# Mutations in an antibody Fv modelled against a bacterial cofactor biosynthesis protein

A lysine on a surface loop is the most distinctive residue of this site: in the starting design, it pairs with a carboxylate from each antibody chain. The target is a bacterial dinitrogenase iron-molybdenum cofactor biosynthesis domain-containing protein. All structures and binding effects described here are computed, not measured.

Target sequence: MKIAIPLFKERVSPHFGSSSRLLLVETNGRKISQEAKWEVGAGSPVEMARRLVDLGVEKLICGGIQSYCKEWLIKKGLIVVDNQKGAAEEIIRNLLQSER

Starting design: VH: EVKLQESGAELVKPGASVKLSCKASGYTFTDSYMDWVKQRPGQGLEWIGNIYLRTGTTNYNEKFKNKATLTVDTSSSTAYMQLSSLTSDDSAVYYCARDYFDDDDDDISALEFWGQGTSVTVSS VL: DIVMTQSQKFMSTSVGDRVSITCKASQNVNDHLSWYQQKPGKSPKPLIYWASKRHTGVPDRFTGSRSGTDFTLTISNVQSEDLADYFCEQEFGDKGTFGAGTKLELK

Computed backbone of the complex, before any changes:
Amino acid sequence: MKIAIPLFKERVSPHFGSSSRLLLVETNGRKISQEAKWEVGAGSPVEMARRLVDLGVEKLICGGIQSYCKEWLIKKGLIVVDNQKGAAEEIIRNLLQSER
Amino acid sequence: EVKLQESGAELVKPGASVKLSCKASGYTFTDSYMDWVKQRPGQGLEWIGNIYLRTGTTNYNEKFKNKATLTVDTSSSTAYMQLSSLTSDDSAVYYCARDYFDDDDDDISALEFWGQGTSVTVSS
Amino acid sequence: DIVMTQSQKFMSTSVGDRVSITCKASQNVNDHLSWYQQKPGKSPKPLIYWASKRHTGVPDRFTGSRSGTDFTLTISNVQSEDLADYFCEQEFGDKGTFGAGTKLELK
Repeated sequence: MKIAIPLFKERVSPHFGSSSRLLLVETNGRKISQEAKWEVGAGSPVEMARRLVDLGVEKLICGGIQSYCKEWLIKKGLIVVDNQKGAAEEIIRNLLQSER
Repeated sequence: EVKLQESGAELVKPGASVKLSCKASGYTFTDSYMDWVKQRPGQGLEWIGNIYLRTGTTNYNEKFKNKATLTVDTSSSTAYMQLSSLTSDDSAVYYCARDYFDDDDDDISALEFWGQGTSVTVSS
Repeated sequence: DIVMTQSQKFMSTSVGDRVSITCKASQNVNDHLSWYQQKPGKSPKPLIYWASKRHTGVPDRFTGSRSGTDFTLTISNVQSEDLADYFCEQEFGDKGTFGAGTKLELK
């Protein structure tokens, strides 16, 4: 599964679309098979949403997100887990442990 | 209460190196970045770089990449900056500063806590 | 490298006035812009983060705004304690840059 987390200072970005980096994680069961940080240019929430679709992201873990962006991403087949906070590393660790 | 205590003033000769310290107390040391800022007398603020206190990952202003080296000792809650090959242009006050994340309020603060500054004077 | 330009080095004002201090980014930095106040002999302190949000304890007379790459700190009803240096700083992409600063003085 390909998961994206918009980052701010190693934490989940509080505002979707404002971040300069994405944490991209591919998982195979409870294991991380690949992990990369991808730099993104400044832009709008709409531009970030289109990028996630173009990258083939299947699950978005983010902070606050506008309803129109969330709905559009869901229509494109993404799972959106919003209103998340804290260190991205901890969120991924907890997600892999609690996927039961 | 969050406190950042910087090391004492330094008087050094050109070409030498100096290692400045910033000791933190009153919070969990590893949950933030520590930033370092230069201010020459009567001048503005220059961002030198930062270090993520959990991992030691650094970001540098290109101007300072060959001048400053940022390190951290998590066991003593102390961040360090080493300045190398000192010249008169390096004579300044150096601040450490820490950002603050308030997860409970969904706010992200800027550099909220600043040390008192360390004066470095480079003279022949 | 992102350059932050504060074109006004000095601004003169009177108590009760409204002043606007400007800061221009050399490229889009989204809302990753903060404003700091520094008084003589003191460490800087934050006023505004995220372009427009006031830090805790900052009076309502301080407001921040953004139009593209142009950022403005507005001080309404200037008080004598507002005489200081004001710096903008960006942190888009995890590297910071300060503007050169604007000194606010009484006439």

Numbering is sequential along each chain, and antibody residues are marked VH or VL. Initially, VH D99 and VL E91 hold that lysine, target K9, while VH Y33, Y52 and F101 cover target K9 to R11. VL also reaches target F8, H15 and the loops around S20 and A42.

## Trial 1: VH D105E

VH D105E, in CDR-H3, is predicted to be harmless. The mutation lengthens the side chain and preserves its charge, but neither acid makes a lasting target contact. The starting design remains the parent sequence, on which the next trial builds.

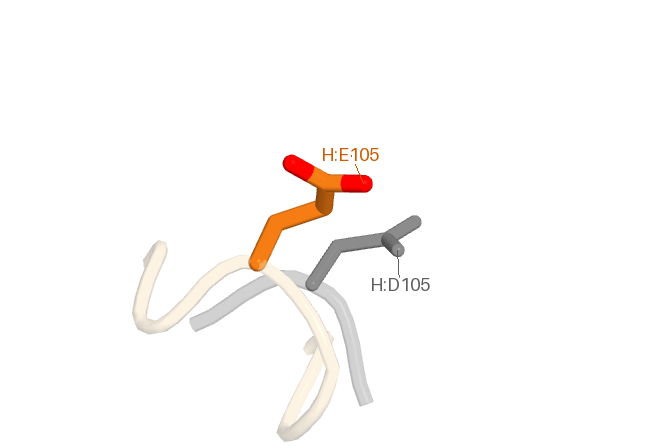
VH D105E, with the old side chain gray and the new one orange; target residues, blue in close-ups, are too distant to appear here. These views use one predicted model apiece and draw its polar contacts as dashes; a bond that most other predictions lack is treated as absent in the text.

## Trial 2: VH D105E and E112Q

Pairing VH D105E with VH E112Q leaves predicted binding about the same. VH E105 now forms a backbone hydrogen bond to target K85, which requires no particular side chain, and VH 112, also in CDR-H3, has no steady partner as acid or amide. Neither mutation is kept.

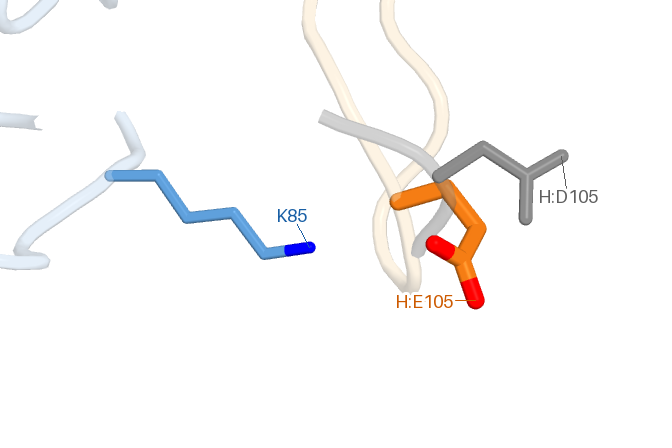
VH D105E beside target K85.

## Trial 3: VH R54Y

VH R54Y is a poorer predicted binder and is discarded. The CDR-H2 arginine only grazes target A87, and the tyrosine variant cannot be placed reliably, so the contacts do not explain the decline.

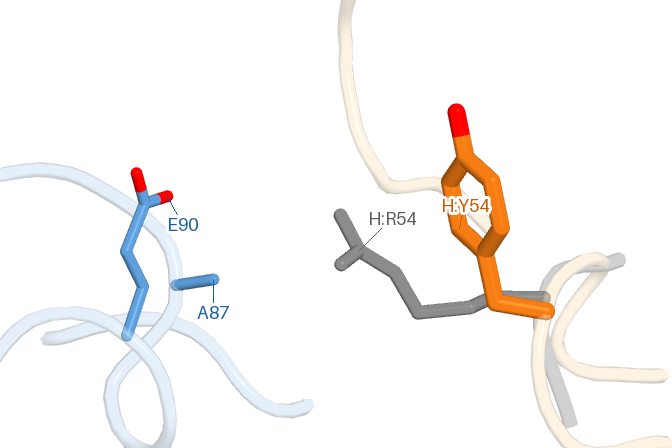
VH R54Y with target A87 and E90.

## Trial 4: VH S109F

VH S109F is predicted to be helpful. The CDR-H3 serine has no stable contact, whereas phenylalanine lies against target F8, K9, R11 and P14. The ring probably covers nonpolar surface that serine cannot reach, including the hydrocarbon stems of the two basic residues. VH D105 also gains a backbone hydrogen bond to target K85. This variant becomes the parent sequence.

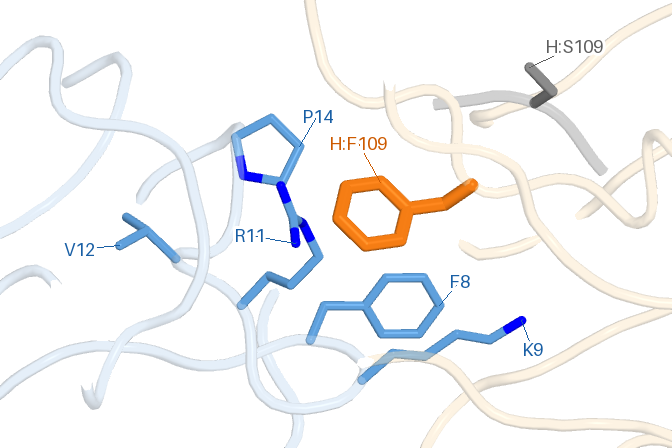
VH S109F among target F8, K9, R11 and P14.

## Trial 5: VH Y52W and VL F92L

With VH Y52W and VL F92L, predicted binding is weaker, and the pair is dropped. In CDR-H2, tryptophan rests on target E10 as tyrosine does. In CDR-L3, phenylalanine spans target S19, S20, G41 and A42, while leucine retains S20 and A42 and adds a backbone hydrogen bond to S20.

Elsewhere, VH D107 and F109 lose their packing against target R11, and VL D94 approaches the like-charged target E10, although VH D106 gains a salt bridge to target K85. Either mutation could be responsible.

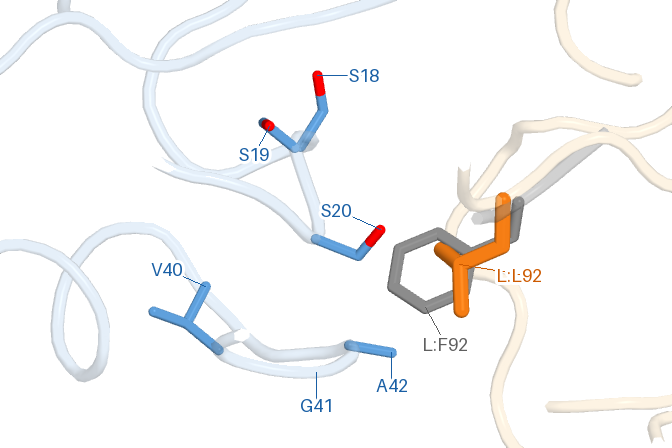
VL F92L with target S18 to S20 and V40 to A42.

## Trial 6: VH Y33V and D107F

The predicted effect of VH Y33V with VH D107F is strongly negative. In the parent sequence, VH Y33 of CDR-H1 covers target K9 and E10 and hydrogen-bonds to E10, while VH D107 of CDR-H3 forms a salt bridge with target R11. The rejected variant has no dependable binding geometry, plausibly because neither nonpolar replacement can supply these polar interactions.

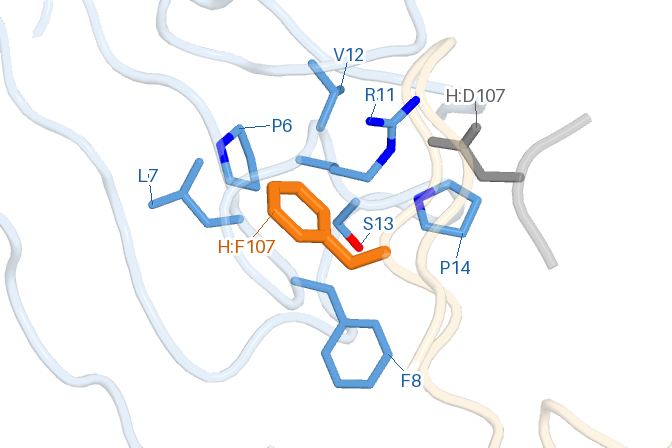
VH D107F, laid onto the earlier design's pose, near target F8, R11 and P14.

## Trial 7: VH D104Y and VL F92D

Together, VH D104Y and VL F92D score far below the parent sequence, which stands. VH D104 in CDR-H3 merely brushes target K85, but VL F92 bridges two target loops. Placing a charge on that uncharged patch may be costly, though the variant's position is uncertain and the tyrosine may contribute.

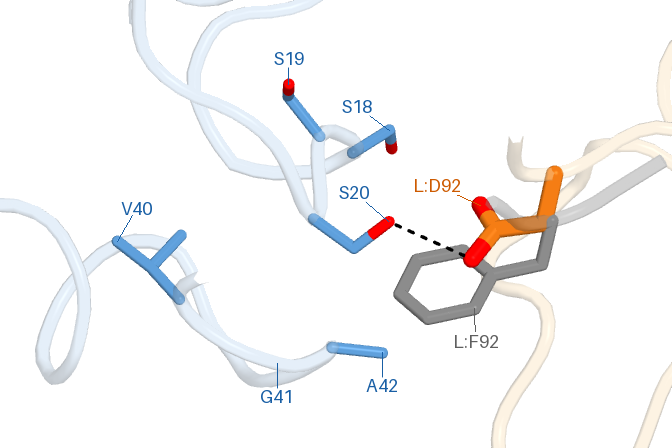
VL F92D facing target S19, S20, G41 and A42.

## Trial 8: VH Y52K and VL N30D

Combining VH Y52K and VL N30D gives a much poorer predicted binder. VH Y52 normally leans on target E10, and VL N30 in CDR-L1 hydrogen-bonds to the backbone of target S18 and G43. Lysine lacks the flat ring and aspartate lacks the amide's hydrogen-bond donor, so either loss might explain why no convincing complex emerges. Both are set aside.

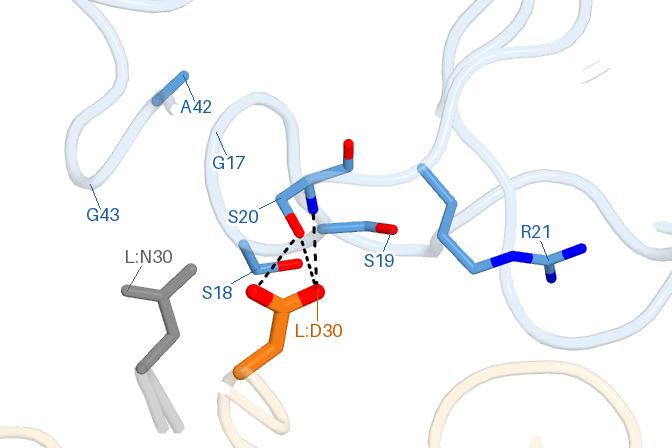
VL N30D near target S18, A42 and G43.

## Trial 9: VH D31E and VL E91Q

VH D31E with VL E91Q is predicted to be harmful and is not retained. VH D31 in CDR-H1 scarcely reaches target R11, whereas VL E91 in CDR-L3 forms a salt bridge with target K9. Neutralizing that partner is a plausible cause, but the mutations are not separated and the new contacts are unresolved.

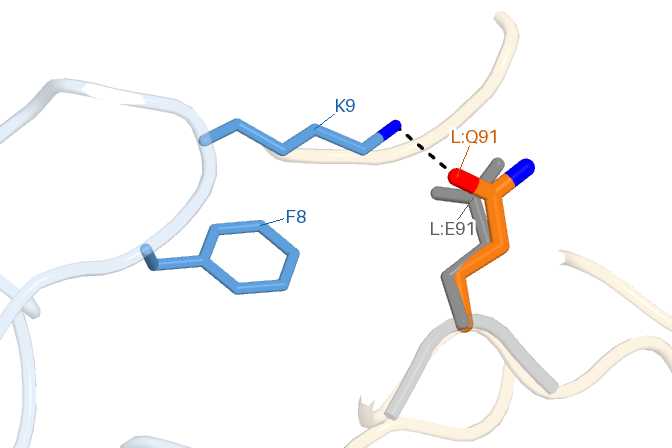
VL E91Q beside target F8 and K9.

## Trial 10: VH D105E and VL F92N

Predicted binding is much weaker with VH D105E and VL F92N, so the parent sequence stays. No reliable arrangement is found, although glutamate should be able to preserve the backbone bond from VH 105 to target K85. Since VH D105E alone is neutral in trial 1, suspicion falls on exchanging the broad VL F92 ring for a small amide.

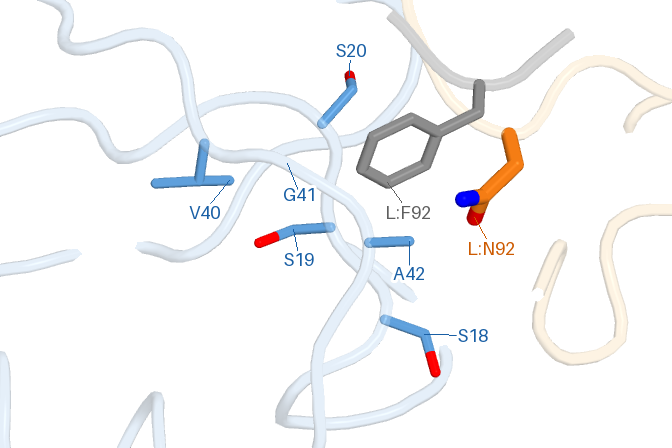
VL F92N with target S19, S20, G41 and A42.

## Trial 11: VL F92Y

VL F92Y scores below the parent sequence and is rejected. Tyrosine adds hydrogen bonds to the backbone of target V40, G41 and A42, and a backbone bond to S20, but gives up packing against S19 and G41. The extra bonds may not repay the cost of stripping water from the hydroxyl and reseating the ring.

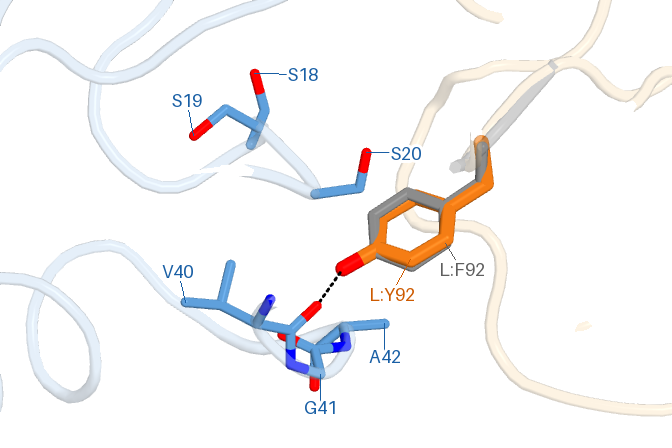
VL F92Y alongside target S18 to S20 and V40 to A42.

## Trial 12: VH F29S and T57K

For VH F29S with VH T57K, the predicted effect is positive, and both enter the parent sequence. VH 29 in CDR-H1 has no persistent target contact before or after. In CDR-H2, lysine replaces a similarly unengaged threonine and sits near target R21, a like charge.

VH D31 gains a backbone hydrogen bond to target R11 and packing against A87, while nearing the acidic E90. VH D99 and D107 lose packing against target K9 and R11, respectively. A shift in CDR-H1 may help, but these mixed changes offer no clear explanation.

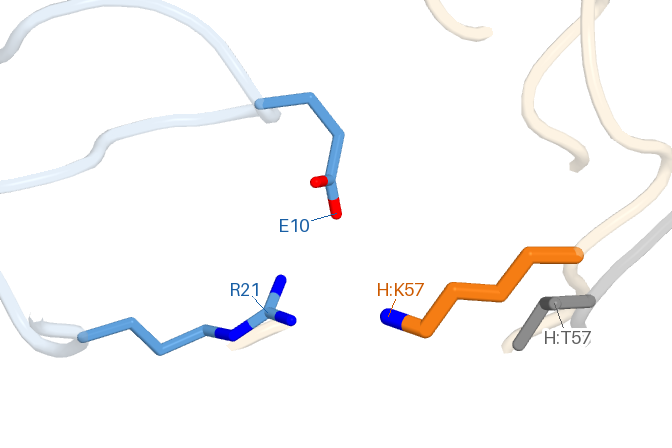
VH T57K with target E10 and R21.

## Trial 13: VH D105E and VL W50L

The variant carrying VH D105E and VL W50L is a better predicted binder. VH 105 keeps its backbone bond to target K85. In CDR-L2, leucine preserves packing against target F8 and P14 but loses tryptophan's contacts with H15. VL D31 now hydrogen-bonds to that histidine, and VH D99 regains packing against target K9. The smaller leucine may let its neighbours settle closer, though it is not tested alone. Both mutations are carried forward.

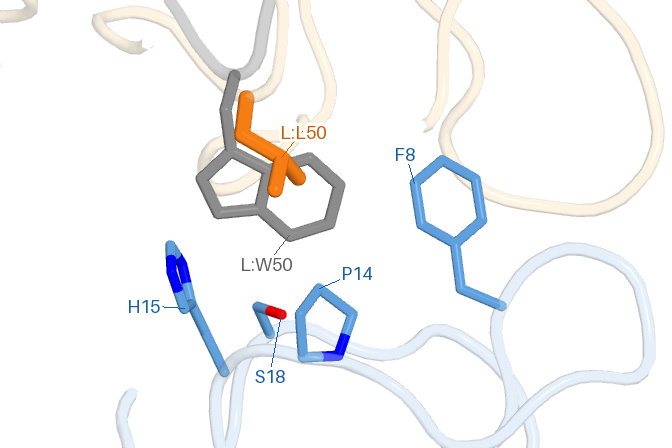
VL W50L near target F8, P14, H15 and S18.

## Trial 14: VL N30S and F92T

VL N30S and F92T together weaken predicted binding and are dropped. Serine still touches target S18 but loses asparagine's packing against A42 and its bonds to the S18 and G43 backbone. Threonine hardly reaches target S20. Both side chains seem too short to span the two loops, and added packing between VL E91 and target K9 apparently does not compensate.

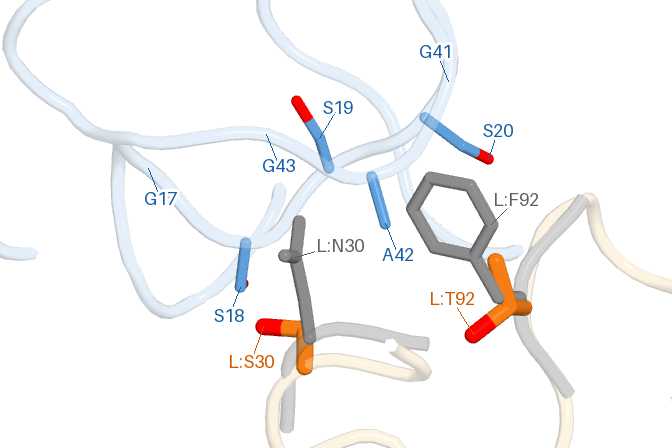
VL N30S and F92T with target G17 to S20 and G41 to G43.

## Trial 15: VL F92L

On its own, VL F92L scores level with the parent sequence and is not adopted. Leucine contacts only target S20, but VL D31 gains a hydrogen bond to target S18, and VL D94 packs against target K9 and bonds to its backbone. These gains may offset the lost ring. The result points toward VH Y52W as the liability in trial 5, although the background has since changed.

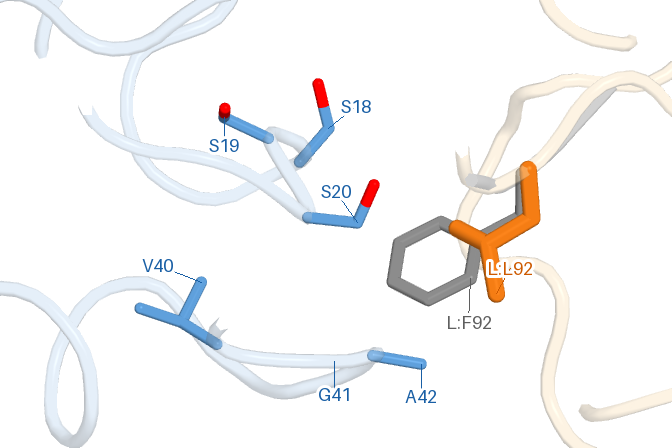
VL F92L beside target S19, S20, G41 and A42.

## Trial 16: VH D99E and F109T

VH D99E with VH F109T is predicted to be very harmful, and neither is kept. These CDR-H3 mutations lengthen an acid already paired with target K9 and remove the ring covering target F8, K9, R11 and P14. The variant finds no well-defined placement. Lost packing would agree with trial 4, but a displaced salt bridge could also matter.

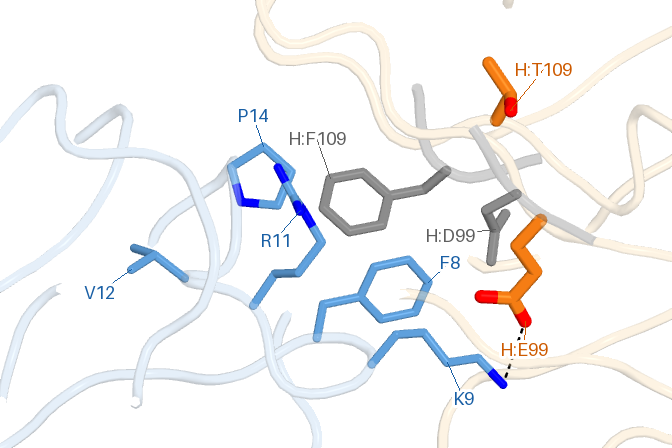
VH F109T and D99E among target F8, K9, R11 and P14.

## Trial 17: VH F109P and VL F92N

VH F109P plus VL F92N makes a far poorer predicted binder, leaving the parent sequence unchanged. The pair removes one ring from the target's F8 to P14 stretch and another from its S20 and A42 loops, and proline may also distort CDR-H3. The modelled complex is too uncertain to reveal replacement contacts.

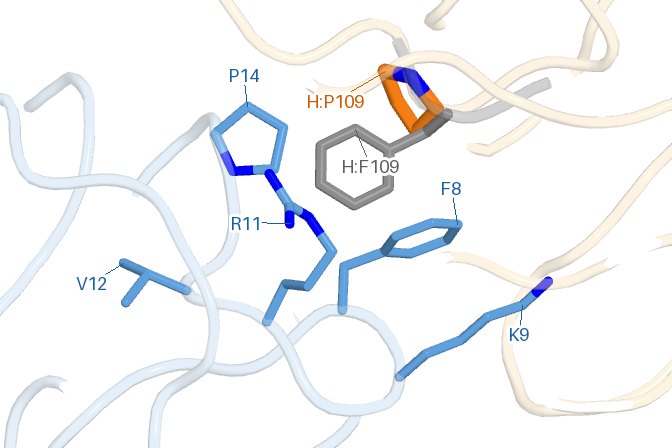
VH F109P with target F8, K9, R11 and P14.

## Trial 18: VL E91D and G93Y

Predicted binding is stronger with VL E91D and G93Y, and both CDR-L3 mutations are retained. The shorter acid preserves the salt bridge to target K9 and packing against F8. Glycine offers only a backbone hydrogen bond to target S20, whereas tyrosine lies against S20 and E39, and VL F92 now supplies a backbone bond to S20. VL D94 gains contacts with target K9 as VH D99 loses packing there. The added aromatic surface is a plausible benefit, although neither mutation is isolated.

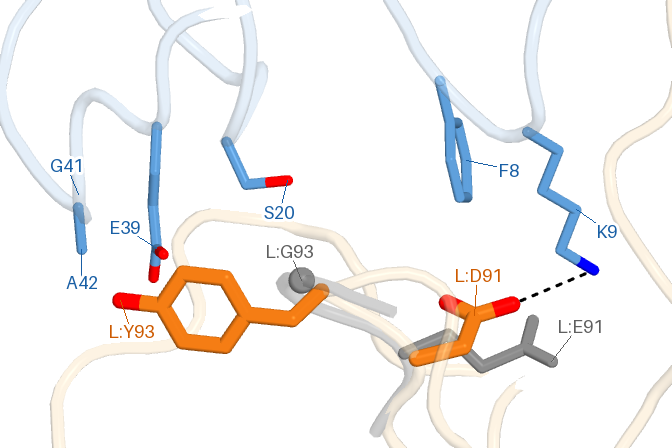
VL G93Y and E91D with target F8, K9, S20 and E39.

## The design with VH F29S, T57K, D105E and S109F and VL W50L, E91D and G93Y

The product of trial 18 is the best design overall and a far better predicted binder than the start.

Final design: VH: EVKLQESGAELVKPGASVKLSCKASGYTSTDSYMDWVKQRPGQGLEWIGNIYLRTGKTNYNEKFKNKATLTVDTSSSTAYMQLSSLTSDDSAVYYCARDYFDDDEDDIFALEFWGQGTSVTVSS VL: DIVMTQSQKFMSTSVGDRVSITCKASQNVNDHLSWYQQKPGKSPKPLIYLASKRHTGVPDRFTGSRSGTDFTLTISNVQSEDLADYFCEQDFYDKGTFGAGTKLELK

In its confidently modelled interface, VH K57 forms a salt bridge with target E10, and VH R54 forms one with target E89. These pairs may help explain trials 12 and 3, although each basic residue also lies near a target arginine.

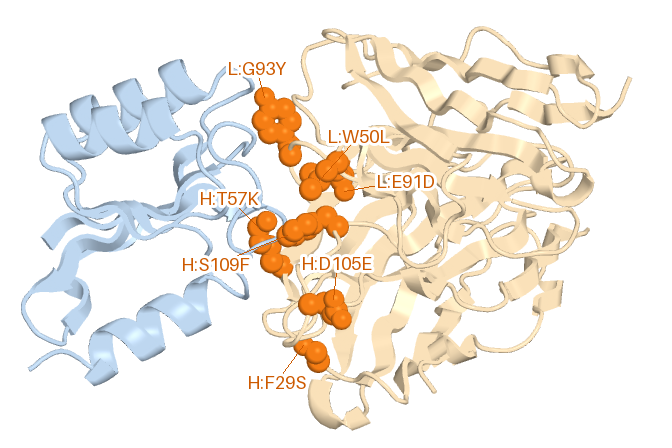
The whole final complex, with the target pale blue, the binder pale orange and side chains that differ from the start as orange spheres.

## What the target wants from a binder

The predictions favor a mixture of rings and acids around the target's F8 to P14 stretch. Phenylalanine at VH 109 has the clearest support, as the only improvement obtained alone. Tyrosines at VH 33 and 52 cover target E10, carboxylates at VH 99 and VL 91 hold target K9, and VH D107 pairs with target R11. Evidence for these comes from paired mutations, as does that for leucine at VL 50 and lysine at VH 57.

At the target's S20 and A42 loops, the favored arrangement is an amide at VL 30, a hydrophobic side chain at VL 92 (phenylalanine, or leucine in one background) and tyrosine at VL 93 alongside aspartate at VL 91. The predictions argue against polar or charged residues at VL 92, tyrosine at VH 54, and combinations that remove the VH 109 ring or neutralize the partners of target K9 and R11.